An aspartate in a loop, just beyond an exposed strand edge, is the most distinctive residue of this site on a CBS domain-containing protein. The starting design, a 78-residue minibinder, pairs one of its strands with that edge and lays a helix alongside. Every structure and every effect on binding described here is predicted by computation, not measured.

Target sequence: MAHQVKDWMSSPVIVIDPDSCVNYALTLMRRRRIHSLVVVLNDSESRYGILTSTDIRNKILAAERQPAEVAVREIMTAPVLTAQADWSLTECSRRMQAAHINHMPVVDENNQLVGIISTTDLFVAAEEIGWEGNP

Starting design: RRRRRRRRLLFFVPFRPVRIRPSEIKDEDTPKYYYEFEIETKNSIVYFVVPASSSREKILSLLRVLLGFSGSGGVLLV

Backbone model:
């Protein structure tokens, strides 16, 4: 596959700290019309977590919790693996499958955060490029 | 009109300049309670949002992680 993660990832990326309340995360998602945030972690060997609208639906809405009373770290997915911006989509898909994950922060060659890639992005890419051989 | 310069955080990463500047917050629910930093790197723009109640040390430690320091980099408030 000639297409790379950087061609299909979501960018710019919005980063939030893990101690923000979930209600502020929802405000950011609504304001920016996005469905996922990267969470930056300073007390873990993992540098990042991921918070998605699905996490909030499952862990806040369905659990009847108050978003203002829950910290992002309580419902985020962490640790997460990172993807390299220059990986092929096939390599990215294989890594997600092997780790049983649906989202990865994307970093460049200097380990700088540049975006988020998801299985949804990979499906969009497959529809745009073509399903031949499964990207 | 160009925004007047005030203090801003500068990270010095060897051989790679990084510019950090506050972004204007336009949401009434967040302007009093959050800082939003626009971090322009060589390859991307990253928006970092942090509660305004956060300590300077916490903000700096998270910025170091985000910018790829191993915990020994310097940060200047400009």
């Amino acid at each position: 596959m000639a297409h790379q993660v950087k061609d299909w990832m979501s960018s710019p990326v919005i980063v939030i700290d893990p101690d923000s309340c979930v209600n502020y995360a929802l405000t950011l998602m609504r304001r920016r019309r996005i469905h996922s945030l990267v969470v930056v972690l300073n007390d873990s060997e993992s540098r990042y977590g991921i918070l998605t609208s699905t996490d909030i639906r499952n862990k806040i809405l369905a659990a009847e919790r108050q978003p203002a009373e829950v910290a992002v770290r309580e419902i985020m997915t962490a640790p997460v693996l990172t993807a390299q911006a220059d990986w092929s989509l096939t390599e990215c898909s294989r890594r997600m499958q092997a780790a049983h994950i649906n989202h990865m922060p994307v970093v460049d060659e200097n380990n700088q955060l540049v975006g988020i890639i998801s299985t949804t992005d990979l499906f969009v890419a497959a529809e745009e490029i073509g399903w031949e051989g499964n990207p | 009109r160009r925004r007047r310069r005030r203090r801003r955080l500068l990270f010095f990463v060897p051989f790679r300049p990084v510019r950090i500047r506050p972004s204007e917050i336009k949401d009434e629910d967040t302007p009093k309670y959050y800082y939003e930093f626009e971090i322009e790197t060589k390859n991307s723009i990253v928006y970092f949002v942090v509660p305004a109640s956060s300590s300077r040390e916490k903000i700096l430690s998270l910025l170091r992680v985000l910018l790829g320091f191993s915990g020994s980099g310097g940060v200047l408030l400009v």

Each variant is built on the working design, the best so far, and compared with it. Mutated residues always belong to the binder.

## Position 58

Here asparagine in place of Lys58 is examined. This helix lysine forms salt bridges with the target's Asp17, the loop aspartate, and Asp19. Predicted binding is greatly diminished, and no reliable complex emerges. A short, neutral amide probably cannot replace the lysine's reach and charge.

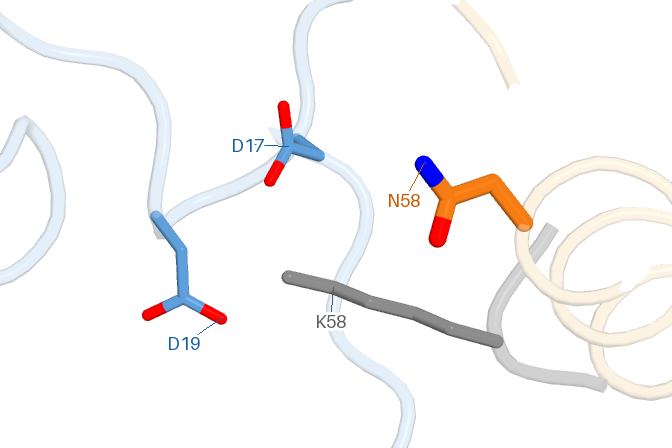
Asparagine in place of Lys58, laid onto the earlier pose near target Asp17 and Asp19, with the old side chain gray, the new one orange and target residues blue. Throughout, dashed lines are the polar contacts of just the one model drawn; some don't hold up in repeat predictions, and the text doesn't count them.

## Positions 34, 36 and 45

This variant has asparagine in place of Tyr34, glutamine in place of Glu36 and methionine in place of Ile45. On the target, Tyr34 contacts Ser20 and Tyr24, Glu36 pairs with Arg31 and Arg32, and Ile45 grazes Pro12 and Val13. Benchmarked against the working design, it ranks far lower for predicted binding, with no dependable pose. Lost packing or salt bridges may be responsible, but the mutations cannot be separated.

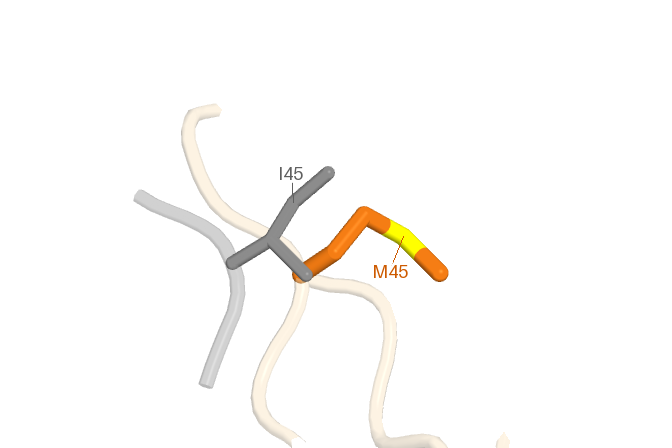
Methionine in place of Ile45, laid onto the earlier pose, with no target residue close enough to draw.

## Position 34

Leucine in place of Tyr34 removes the ring lying against target Ser20 and Tyr24. The mutation seems neutral for predicted binding and is not kept. Leucine still meets Tyr24, while binder Ile25 and Pro31 pick up target Arg31 and Tyr24, respectively. A hydrophobic side chain apparently suffices.

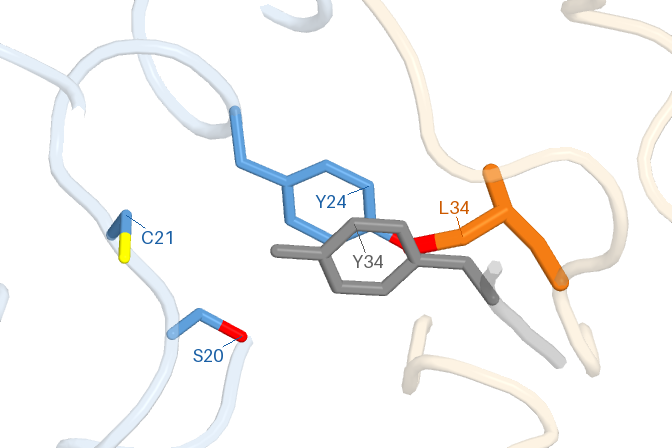
Leucine in place of Tyr34, with target Ser20, Cys21 and Tyr24.

## Position 66

Phenylalanine in place of Leu66 enlarges a helix residue resting on target Val15 and Val40. The variant is expected to lose much of its affinity, and its placement is uncertain. The rigid ring may be too bulky for this hydrophobic patch.

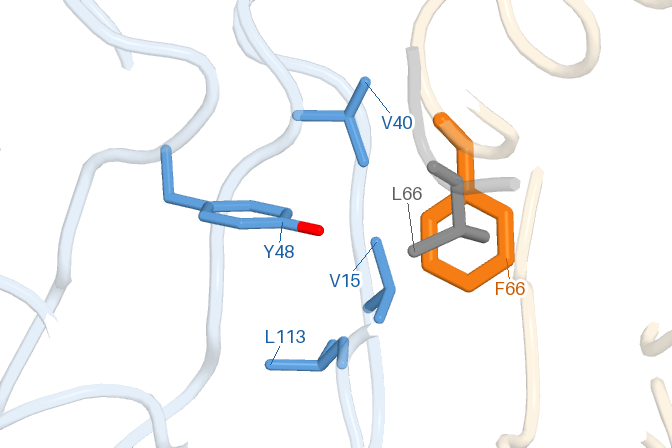
Phenylalanine in place of Leu66, with target Val15, Val40, Tyr48 and Leu113.

## Position 66 again

Isoleucine in place of Leu66 reshapes the side chain on the same target valines without enlarging it. Owing to this mutation, the modelled complex strengthens, and the variant becomes the working design. Ile66 keeps both valines and adds packing and a backbone hydrogen bond with target Leu113. Binder Val65 gains target Tyr48 but leaves Asn42, and binder Tyr34 leaves target Ser20. Branching nearer the backbone may seat the helix end better.

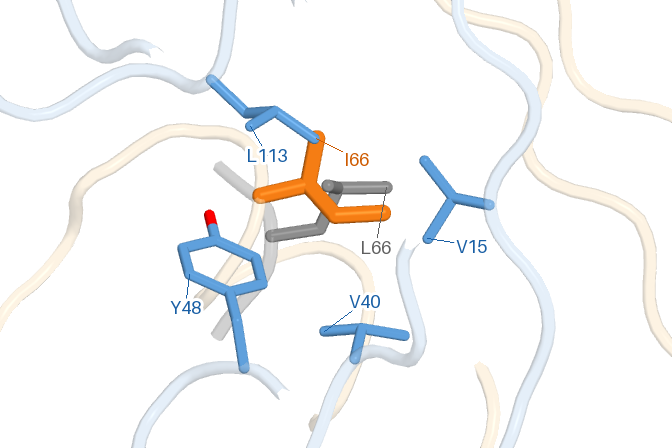
Isoleucine in place of Leu66, with target Val15, Val40, Tyr48 and Leu113.

## Position 62

Here arginine in place of Leu62 is examined, at a helix position touching target Val40, Leu41 and Asn42. Predicted binding is enhanced, and the mutation joins Ile66 in the working design. Arg62 forms a salt bridge with target Asp17, hydrogen-bonds to Asn42 and the Val40 backbone, and lies against Pro18, Val40 and Leu41. These gains seem to outweigh the like charge of nearby target Arg73 and the loss of Ile66's packing against Leu113.

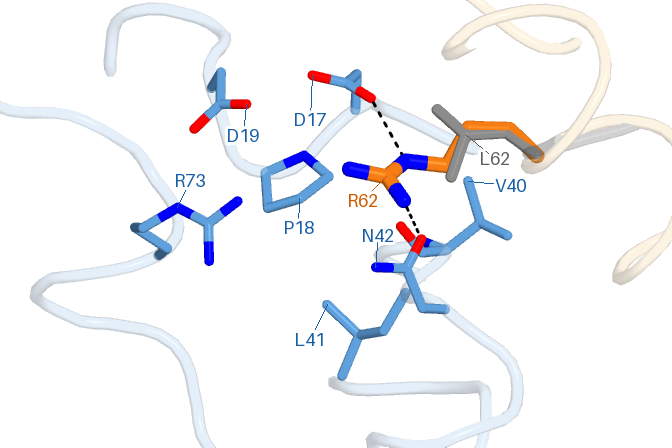
Arginine in place of Leu62, with target Asp17, Pro18, Asp19, Val40, Leu41, Asn42 and Arg73.

## Position 16

Glutamate in place of Arg16 reverses the charge of a loop residue touching target Asn110. The variant ranks far below the working design for predicted binding and finds no trustworthy pose. So modest a contact does not explain the size of the loss, though added negative charge may suit this partly acidic site poorly.

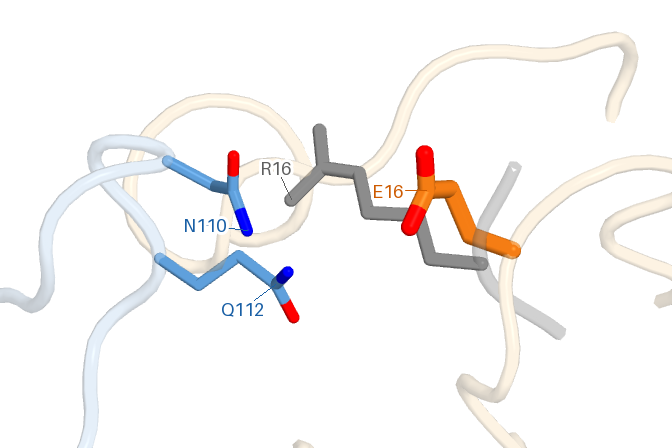
Glutamate in place of Arg16, laid onto the earlier pose near target Asn110 and Gln112.

## Position 62 again

Histidine in place of Arg62 alters the residue linking target Asp17 with Val40 and Asn42. It seems to hurt predicted binding severely, leaving the complex unresolved. Short and mostly uncharged, histidine probably offers neither arginine's salt bridge nor leucine's hydrophobic fit.

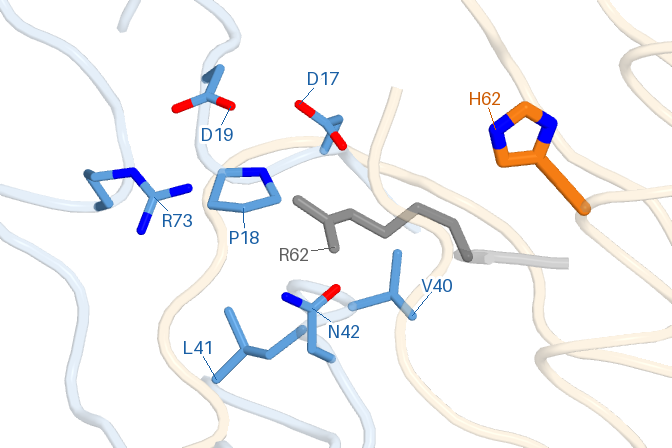
Histidine in place of Arg62, laid onto the earlier pose near target Asp17, Pro18, Asp19, Val40, Leu41, Asn42 and Arg73.

## Positions 12, 22 and 26

This variant carries arginine in place of Phe12, valine in place of Pro22 and leucine in place of Lys26. None of the old residues, the first in a loop and the others in a strand, holds a steady target contact. It is expected to gain affinity, and all three mutations enter the working design. The new residues also stay clear of the target, although Arg62 adds a hydrogen bond to the target's Leu41 backbone. The benefit may come through the binder's own fold, and no single mutation can be credited.

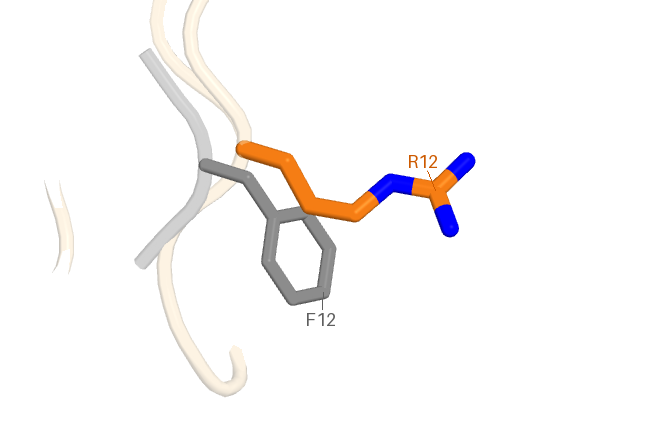
Arginine in place of Phe12, with no target residue close enough to draw.

## Positions 27, 49 and 65

The mutations are asparagine in place of Asp27, alanine in place of Val49 and threonine in place of Val65. On the target, Asp27 engages Asn23 and Tyr24; Val49 pairs with the Val15 and Asp17 backbone and touches Tyr24 and Leu28; Val65 meets Val40, Asp43, Arg47 and Tyr48. Owing to the combination, the modelled complex weakens sharply and has no settled arrangement. Reduced hydrophobic contact is plausible, but this variant alone cannot locate the cause.

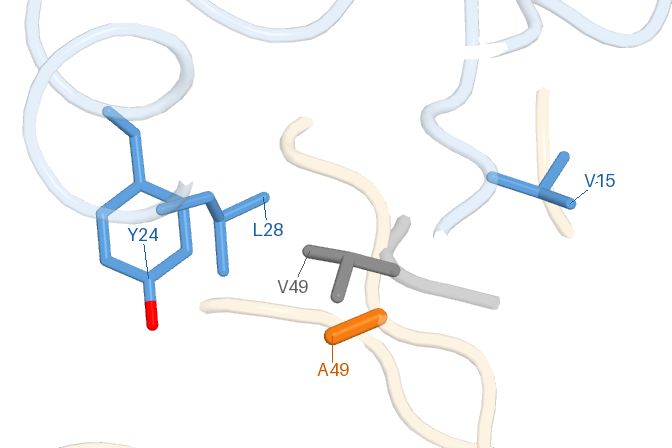
Alanine in place of Val49, laid onto the earlier pose near target Val15, Tyr24 and Leu28.

## Positions 27, 44 and 46

Here asparagine in place of Asp27 is examined with alanine in place of Ser44 and isoleucine in place of Val46. On the target, Asp27 hydrogen-bonds to Asn23 and touches Tyr24, Ser44 touches Val114, and Val46 contacts Val13, Val15 and Leu113. Predicted binding is diminished. Asn27 loses the Asn23 bond, Ala44 keeps Val114, and Ile46 gives up Leu113, which binder Ile66 regains. Arg62 also loses its bond to target Leu41. Any of these losses could contribute.

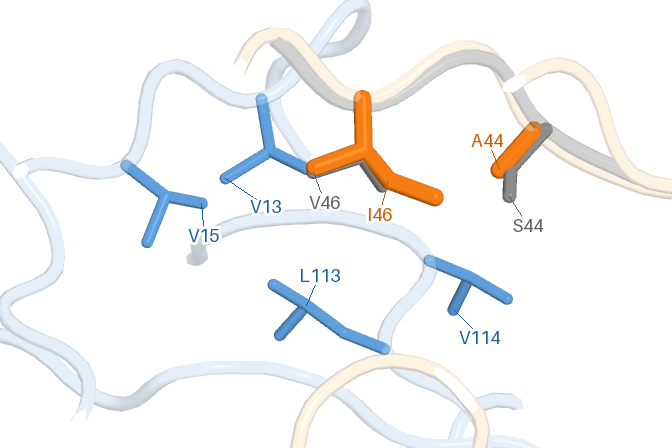
Isoleucine in place of Val46 and alanine in place of Ser44, with target Val13, Val15, Leu113 and Val114.

## Position 49

Alanine in place of Val49, now alone, trims the strand side chain lying against target Tyr24 and Leu28. Against the working design, the variant ranks far lower for predicted binding, without a credible pose. Alanine can still make backbone hydrogen bonds, so lost packing or its weaker preference for strands is the likelier cause. This mutation could by itself account for the earlier combined loss.

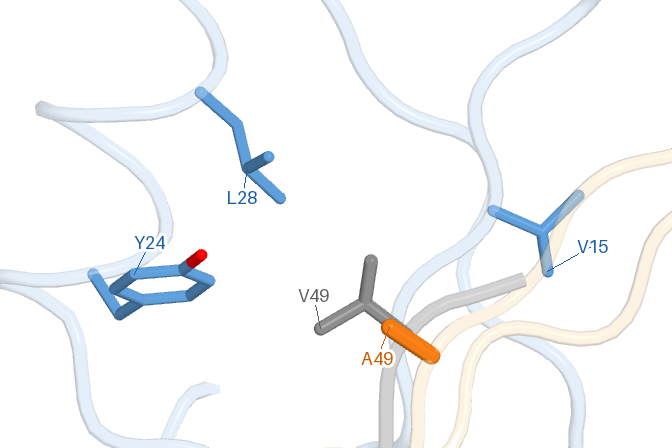
Alanine in place of Val49, laid onto the earlier pose near target Val15, Tyr24 and Leu28.

## Position 65

Threonine in place of Val65 puts a hydroxyl on the residue touching target Val40, Asp43, Arg47 and Tyr48. It appears to leave predicted binding about level and is not adopted. Thr65 loses Asp43 and the backbone hydrogen bond to Arg47 but retains the other contacts. Its valine-like shape probably suits this partly polar spot.

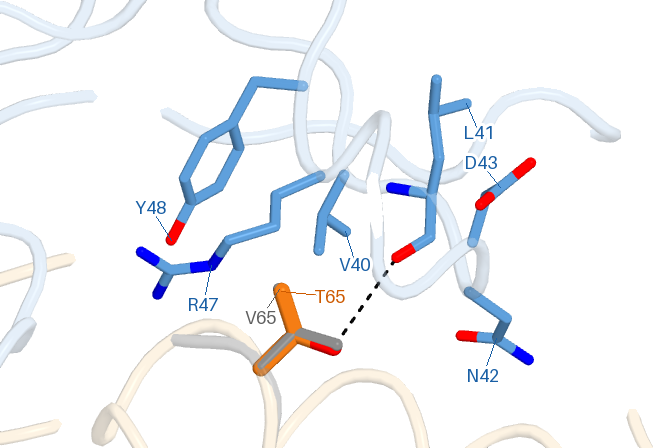
Threonine in place of Val65, with target Val40, Leu41, Asn42, Asp43, Arg47 and Tyr48.

## Position 29

Serine in place of Asp29 changes a loop residue that only brushes target Asn23. The variant is expected to keep roughly the affinity of the working design, which stands. Ser29 hydrogen-bonds to Asn23, while binder Arg62 loses its bond to target Leu41 and binder Arg2 leaves target Arg31. These shifts may simply offset one another.

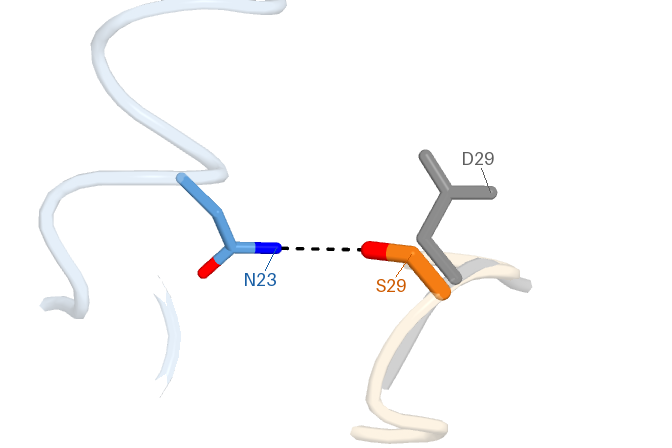
Serine in place of Asp29, with target Asn23.

## Position 34 again

Arginine in place of Tyr34 replaces a ring that now contacts target Ser20 and Tyr24 and hydrogen-bonds to the Cys21 backbone. Owing to this mutation, the modelled complex weakens greatly. The binder adopts a different pose, in which Arg34 has no lasting target contact. Since leucine was tolerated earlier, this position seems to need hydrophobic character more than a ring.

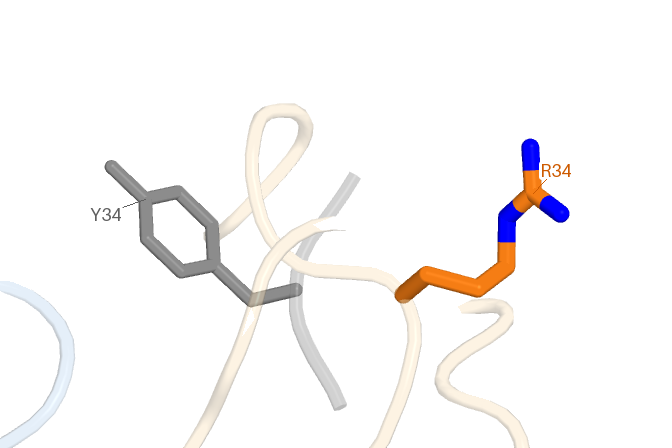
Arginine in place of Tyr34, with the old binder laid onto the new pose and no target residue close enough to draw.

## Positions 27, 45 and 49

Here asparagine in place of Asp27, threonine in place of Ile45 and alanine in place of Val49 are examined together. Asp27 and Val49 flank target Tyr24, while Ile45 touches target Pro12 and pairs with the Val13 backbone. Predicted binding is greatly diminished, and the binder cannot be placed reliably. Ala49 alone produces such a loss, so little can be inferred about the other mutations.

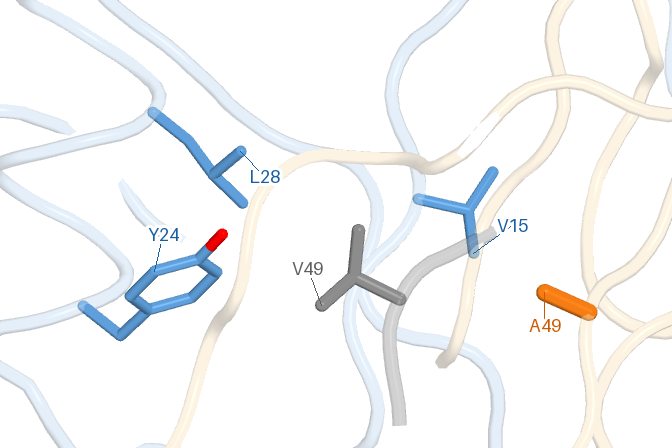
Alanine in place of Val49, laid onto the earlier pose near target Val15, Tyr24 and Leu28.

## What the target asks of a binder

The best design overall carries Arg12, Val22, Leu26, Arg62 and Ile66. It ranks far above the start for predicted binding, and its interface is modelled with confidence.

Final design: RRRRRRRRLLFRVPFRPVRIRVSEILDEDTPKYYYEFEIETKNSIVYFVVPASSSREKILSRLRVILGFSGSGGVLLV

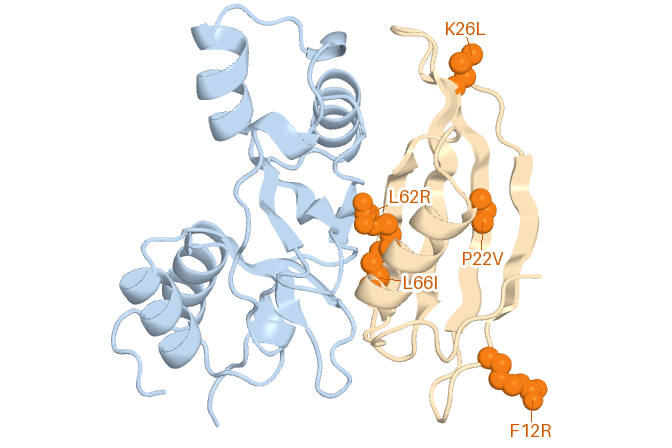
The final complex, with the target pale blue, the binder pale orange and side chains that differ from the start as orange spheres.

The predictions favor a binder strand, residues 45 to 49, paired with the target backbone at Val13, Val15 and Asp17, with binder Val49 filling the space by target Tyr24 and Leu28. They favor long, positive side chains on the helix: Lys58 facing target Asp17 and Asp19, and Arg62 spanning Asp17 and the Val40 to Asn42 segment. Binder position 66, against target Val40, does best with isoleucine, and position 34, against target Tyr24, accepts tyrosine or leucine. Positions 29 and 65 tolerate small polar residues.

The predictions disfavor shortening binder Val49, putting short polar residues at 58 or 62, placing phenylalanine at 66, and introducing arginine at 34 or glutamate at 16.